The target was an ABM domain-containing protein from Pseudomonadota.

Target sequence: MTAMNVVHMRVKPGKEDDYVRLHQEMDIRSMPGGRNFWLIRSGERSFVVVGEWDSLEAMANARPAMVANLDKLRPLLEDLGGGRGLTEPWSGEVSLHVKP

Starting nanobody, numbered sequentially along the chain: QVQLQESGGGLVQAGGSLRLSCATSTHSLSRFDMAWFRQAPGKEREFVAVLGAVGTGADYANSVKNRFTISRDNAKNTVYLQMNSLKPEDTAVYYCAALRFGDLDIKDLDKYNWGQGTQVTVSS

Folding the sequences together gives this model.
Amino acid sequence: MTAMNVVHMRVKPGKEDDYVRLHQEMDIRSMPGGRNFWLIRSGERSFVVVGEWDSLEAMANARPAMVANLDKLRPLLEDLGGGRGLTEPWSGEVSLHVKP
Amino acid sequence: QVQLQESGGGLVQAGGSLRLSCATSTHSLSRFDMAWFRQAPGKEREFVAVLGAVGTGADYANSVKNRFTISRDNAKNTVYLQMNSLKPEDTAVYYCAALRFGDLDIKDLDKYNWGQGTQVTVSS
Repeated sequence: MTAMNVVHMRVKPGKEDDYVRLHQEMDIRSMPGGRNFWLIRSGERSFVVVGEWDSLEAMANARPAMVANLDKLRPLLEDLGGGRGLTEPWSGEVSLHVKP
Repeated sequence: QVQLQESGGGLVQAGGSLRLSCATSTHSLSRFDMAWFRQAPGKEREFVAVLGAVGTGADYANSVKNRFTISRDNAKNTVYLQMNSLKPEDTAVYYCAALRFGDLDIKDLDKYNWGQGTQVTVSS
């Protein structure tokens, strides 16, 4: 069953281009069971990463690589406030997919 | 919030064994990375073991490798730490901790849901 992860991050002032460049350098397509990856710019310094996976198991197997990638991004990230730390994530199986 | 309850701590002689349990009635633990940490008096809380969500494997601190085993029983919604060949240096309060499966910030201890802890004392 298709699974997705969604991660909100805020980037330190002046680090936005570095942040995008680091994502371009990441070899996310080499992760087994990865389908699609999107980087959404939702504000001047606000970004949302969206990953689409063959299954929860595929996503779980990619977790060490995704953690290593976050470690590379950490110096560029600003605390989100309100006790959220550097990232605000959601993940799970897709319950409904409506196609045109 | 996940409410975690540890049990199984106590006093044991060096070379002995204990099995710690961690359970909850509030959430299914199958969707969490489940970890054990420990804290000796005057020291920082340190990583002991982690068992990944969704069938991912286990990892251990070097100091406990081949002596401790983390496992889970999803039917009982319980995670275990089997501690064998215990040493006085293993004396600490042991904490069960849960990190939501999708959370990648594994180094931020504030992101974990923590139990109350259980005392393990290993006498020489």

Every structure here was modeled, and every effect on binding is a prediction rather than a measurement.

Mutating the binder's R to Y at position 31, L to V at 99 and F to N at 101 greatly weakened predicted binding. In the parent, R31 in CDR1 formed a salt bridge with target E93. In CDR3, L99 only grazed target R63, while F101 lay against L56, M59 and A60. The mutant could not be placed reliably, so losing these contacts was only a plausible cause.

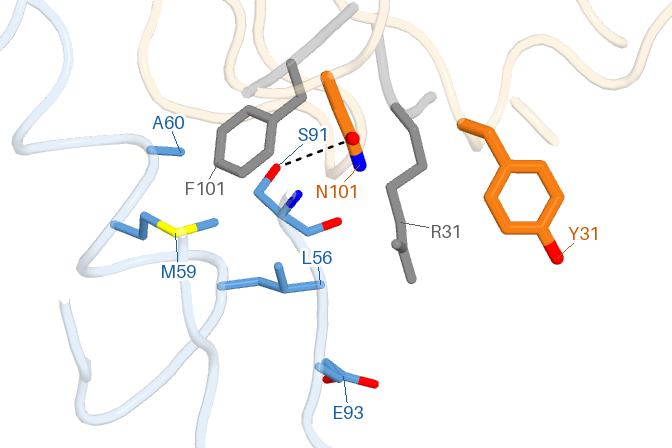
F to N at 101 and R to Y at 31 near target L56, M59 and E93, with old side chains gray, new ones orange and target residues blue. Here and below, any dashes link polar atoms that lie close in one sampled model; a bond that most other predictions lack is treated as absent in the text.

With G to L at position 52, G to M at 102 and D to E at 105, the modeled grip was far tighter. Where the glycines had offered little, L52 now met target R63, and M102 lay against the helical M59, R63 and M66. E105 kept the salt bridge to target R74 and traded contact with L70 for G85 and L86, adding hydrogen bonds to the L86 and T87 backbone and the T87 side chain. Its extra methylene probably brought that loop within reach. This mutant became the parent.

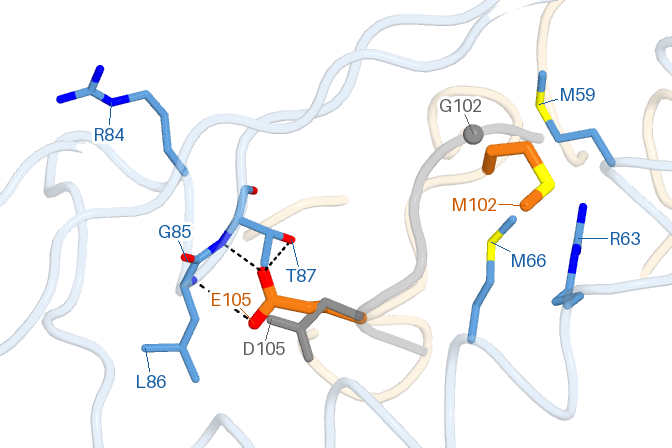
D to E at 105 and G to M at 102, with target M59, R63, M66, L86 and T87.

The binder carrying D to T at position 33, R to S at 100, F to I at 101 and L to F at 104 showed a large loss of predicted affinity. The parent's D33 had paired with target R63, R100 had bonded to the P89 backbone, F101 had touched A60, and L104 had covered M66 and V67. No dependable complex emerged to show which change mattered.

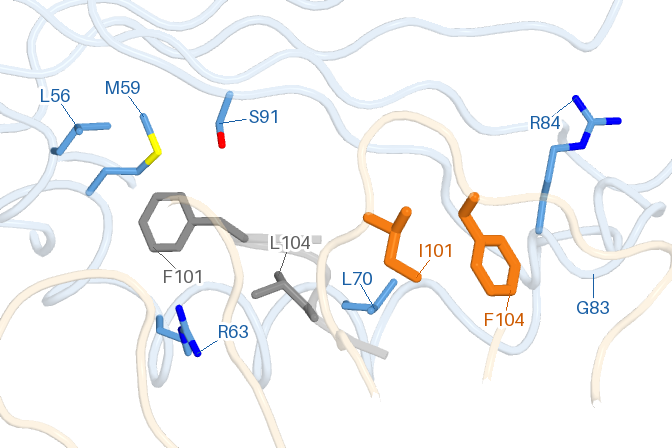
F to I at 101 and L to F at 104, overlaid on the parent's pose near target L56, M59, R63 and L70.

Changing S to R at position 30, F to Q at 101 and I to M at 106 strengthened predicted binding. Q101 gave up the ring's contact with target A60 but hydrogen-bonded to both the backbone and side chain of S91, suggesting that an amide suited this strand. Binder R100 also gained a salt bridge with target E88. R30 found no lasting partner, and M106 only brushed target R63. All three mutations were carried forward.

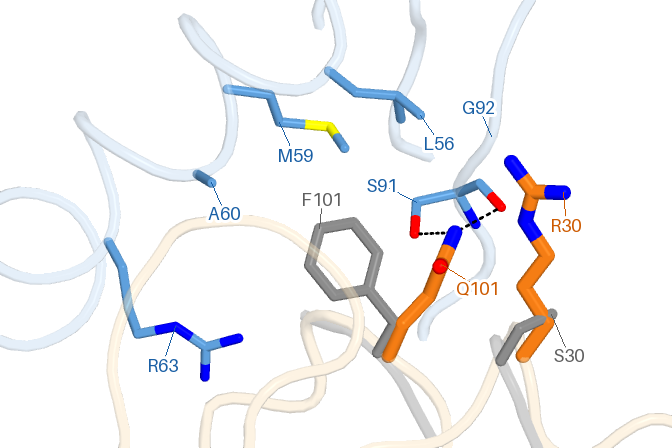
F to Q at 101 and S to R at 30, with target A60, S91 and G92.

The mutant with L to F at position 52, L to V at 104 and D to E at 110 had a far looser computed grip. L52 had rested on target R63 and L104 on M66 and V67, while D110 hardly reached G83. Valine may have been too short for the helix patch, or phenylalanine too bulky, but the model was too uncertain to say.

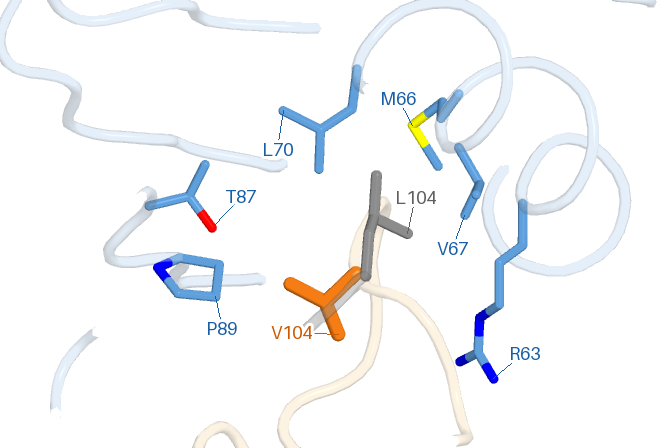
L to V at 104, with target M66, V67 and L70.

Compared with the parent, a binder with R to L at position 31, Q to L at 101 and L to W at 104 lost much of its predicted affinity. L31 reached target L56 and G92, L101 met M59 and A60, and W104 added L70 to the leucine's contacts. However, the glutamine's bonds to target S91 disappeared, as did the R100 bridge to target E88 and the L52 contact with R63. The added hydrophobic contact apparently did not compensate.

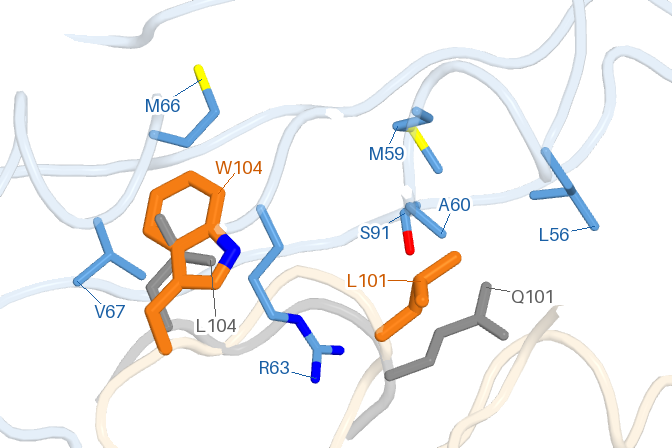
L to W at 104 and Q to L at 101, with target M59, A60, M66 and V67.

Replacing R with Y at position 100, Q with F at 101 and L with F at 104 sharply weakened modeled binding. Y100 bonded to target S91 instead of E88 and P89, F101 moved onto L56 and A60, and F104 touched R63 as well as M66 and V67. Binder L52, V54 and M102 each lost a contact, hinting that the rings fitted at their neighbors' expense.

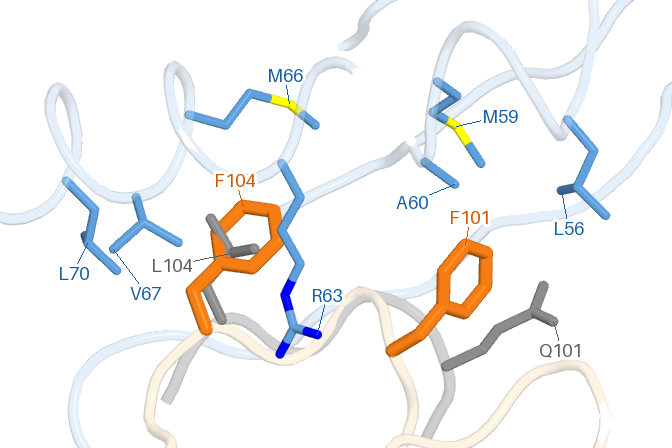
L to F at 104 and Q to F at 101, with target L56, A60, M66 and V67.

After R to K at position 31, D to E at 103 and L to N at 104, the predicted grip was much looser. R31 had no stable contact in the parent, whereas D103 leaned on target P89 and L104 on M66 and V67. The mutant had no trustworthy pose, though a polar asparagine seemed a poor match for those two nonpolar side chains.

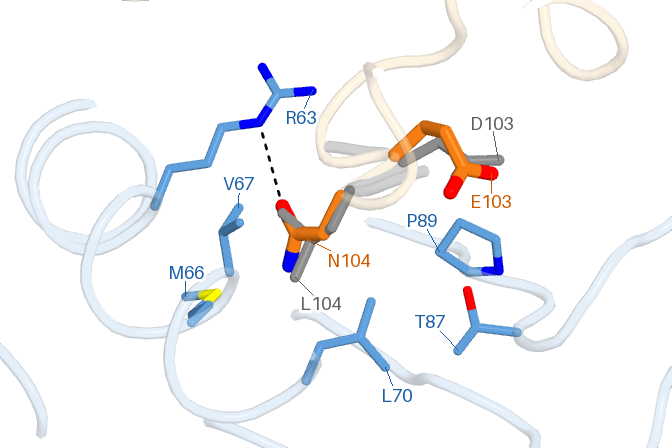
L to N at 104 and D to E at 103, with target M66, V67 and P89.

The binder bearing V to N at position 54, G to V at 55 and L to R at 104 showed a steep drop in computed affinity. In CDR2, V54 had covered target L56 and A60, and G55 had skimmed A60. Putting polar groups at both 54 and 104 probably spoiled two hydrophobic contacts, although the mutant's placement remained unresolved.

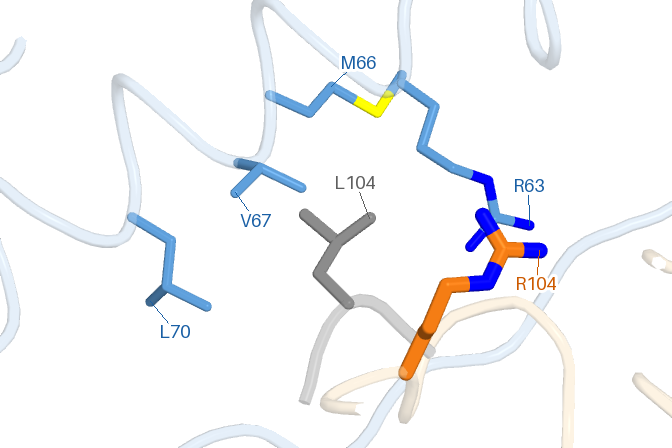
L to R at 104, overlaid on the parent's pose beside target R63, M66, V67 and L70.

Mutating R to H at position 100, D to Y at 108 and D to L at 110 greatly weakened predicted binding. H100 left target E88 and P89 for W90 and S91, Y108 engaged R84, E88 and P89, and L110 made no lasting contact. The binder shifted, and its K111 lost hydrogen bonds to the backbone of target R84 and T87. Those losses may have outweighed the new contacts.

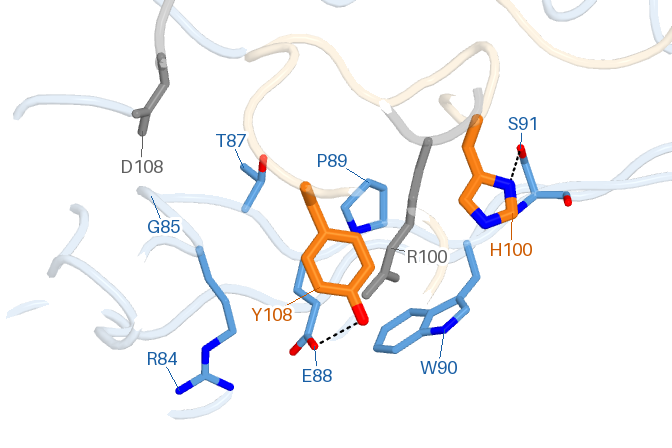
R to H at 100 and D to Y at 108, with target R84, E88, P89, W90 and S91.

With L to P at position 52, A to G at 53 and Q to F at 101, the modeled grip was about as tight as before. P52 scarcely reached target R63, and position 53 stayed out of contact. F101 touched target A60 and bonded to S91 through its own backbone, while R100 lost its bridge to E88. Gains and losses seemed to cancel, and the parent was retained.

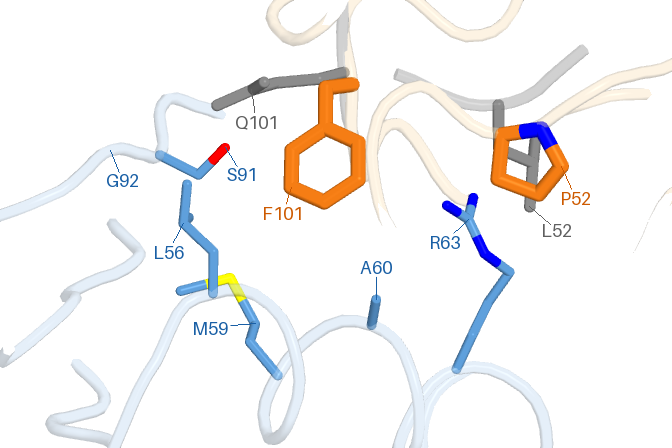
Q to F at 101 and L to P at 52, with target A60, R63 and S91.

The mutant carrying R to K at position 31, L to R at 52 and E to Q at 105 showed a large loss of predicted affinity. It gave no reliable structure, but charge offered a possible reason. Arginine replaced a leucine that had rested against the target's positive R63, and glutamine removed the negative charge that had paired with target R74.

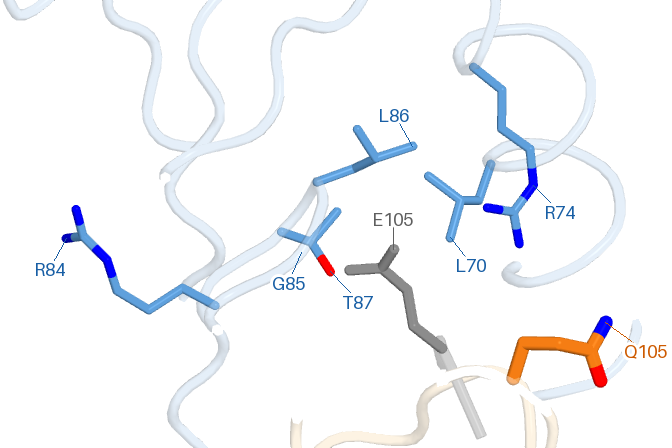
E to Q at 105, overlaid on the parent's pose near target R74, L86 and T87.

Changing R to L at position 31, A to T at 58, E to D at 105 and D to N at 108 made computed binding far weaker. D105 kept the bridge to target R74 but lost the contacts along G85, L86 and T87, suggesting that charge without reach was insufficient. L31 gained target L56, while T58 and N108 contributed little contact. Binder L52, R100 and Q101 also lost interactions.

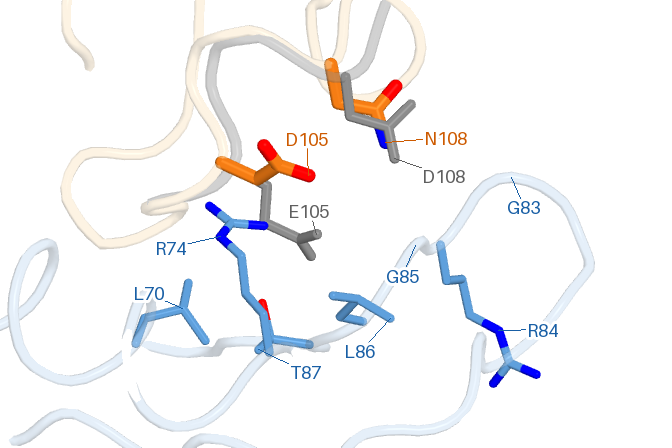
E to D at 105 and D to N at 108, with target R74, G85, L86 and T87.

The predicted grip of the mutant with L to N at position 104, E to H at 105 and D to Y at 110 was far looser. It lacked both the leucine that had covered target M66 and V67 and the glutamate that had linked R74 to the L86 and T87 loop. These probably mattered more than the binder's peripheral D110, but no credible pose was available to check.

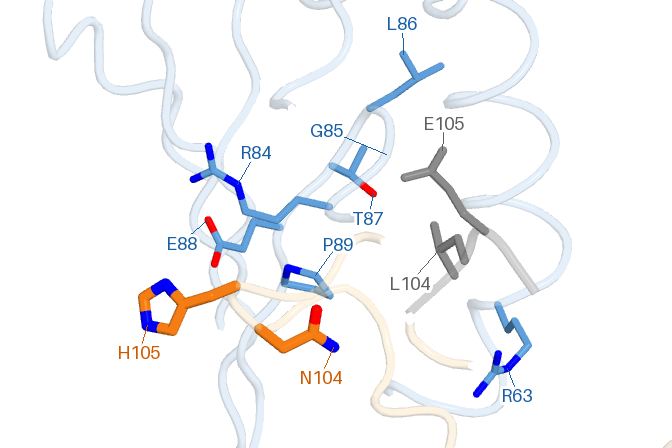
E to H at 105 and L to N at 104, overlaid on the parent's pose near target R63, L86 and T87.

Relative to the parent, the binder with D to L at position 33, R to W at 100 and L to I at 104 had much lower expected affinity. Its position on the target was uncertain. The mutations removed the charged partners of target R63 and E88, so the result said little about whether isoleucine alone could have served against target M66 and V67.

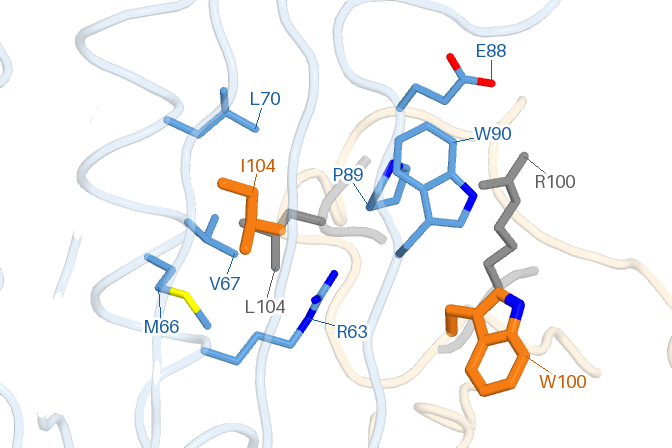
L to I at 104 and R to W at 100, with target M66, V67, E88 and P89.

Mutating L to A at position 52, G to S at 57, Q to F at 101 and D to N at 108 left predicted binding essentially unchanged. F101 settled against target L56 and A60, perhaps offsetting the loss of R63 contact at binder position 52 and of the R100 bridge to target E88. S57 stayed clear of the target, and N108 only grazed G85. These mutations were not adopted.

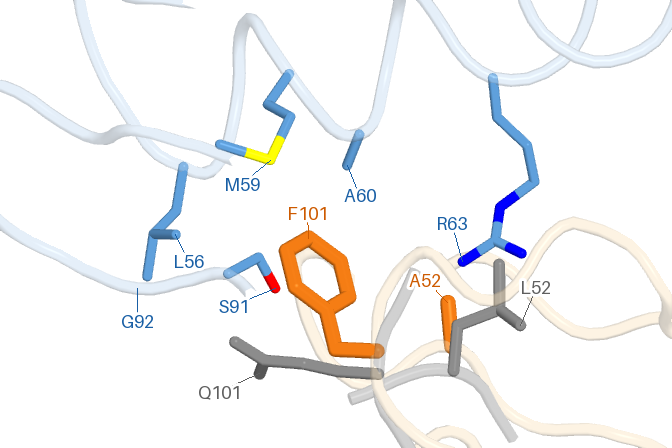
Q to F at 101 and L to A at 52, with target L56, A60, R63 and S91.

With R to L at position 31, G to S at 57, Q to F at 101 and D to N at 108, the modeled grip was tighter. L31 replaced an unengaged arginine and met target L56, while F101 covered L56, M59 and A60 and bonded through its backbone to S91. S57 and N108 again did little, and R100 lost its bridge to target E88. This mutant differed from the previous one only in having leucines at 31 and 52, so either or both presumably made the difference. It became the parent.

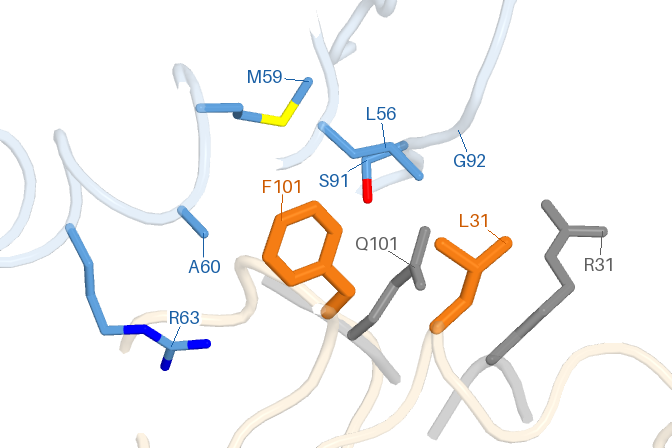
Q to F at 101 and R to L at 31, with target L56, M59, A60 and S91.

That mutant was the best design overall, predicted to bind far better than the starting nanobody.

Final sequence: QVQLQESGGGLVQAGGSLRLSCATSTHSLRLFDMAWFRQAPGKEREFVAVLLAVGTSADYANSVKNRFTISRDNAKNTVYLQMNSLKPEDTAVYYCAALRFMDLEMKNLDKYNWGQGTQVTVSS

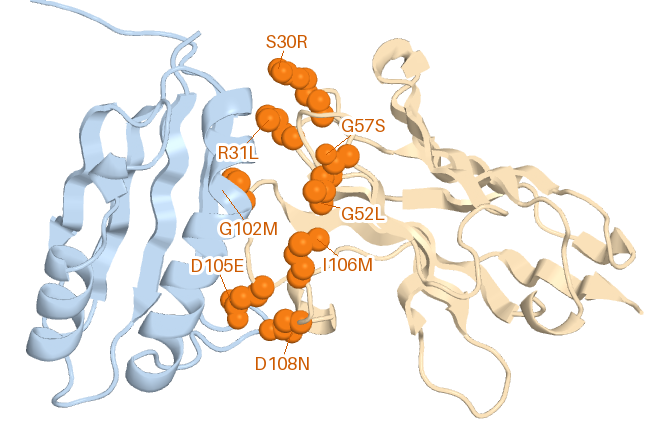
The final complex, with the target pale blue, the binder pale orange and side chains that differ from the start as orange spheres.

The predictions favored a binder that covered the target's helical face with nonpolar side chains: L31, V54 and F101 around target L56 to A60, M102 across M59, R63 and M66, and L104 on M66 and V67. They also favored polar anchors around that patch. These were an acid at 33 for target R63, arginine at 100 for the P89 backbone, and a glutamate at 105 and lysine at 111 for the target loop from R84 to T87. Position 101 accepted glutamine as well as phenylalanine, and smaller residues were tolerated in place of L52.

The predictions argued against shortening or neutralizing binder E105, or replacing D33, R100 or L104. Every mutant that changed L104 fared far worse, though always alongside other mutations. Bulky aromatics that made new contacts while established ones slipped were likewise disfavored.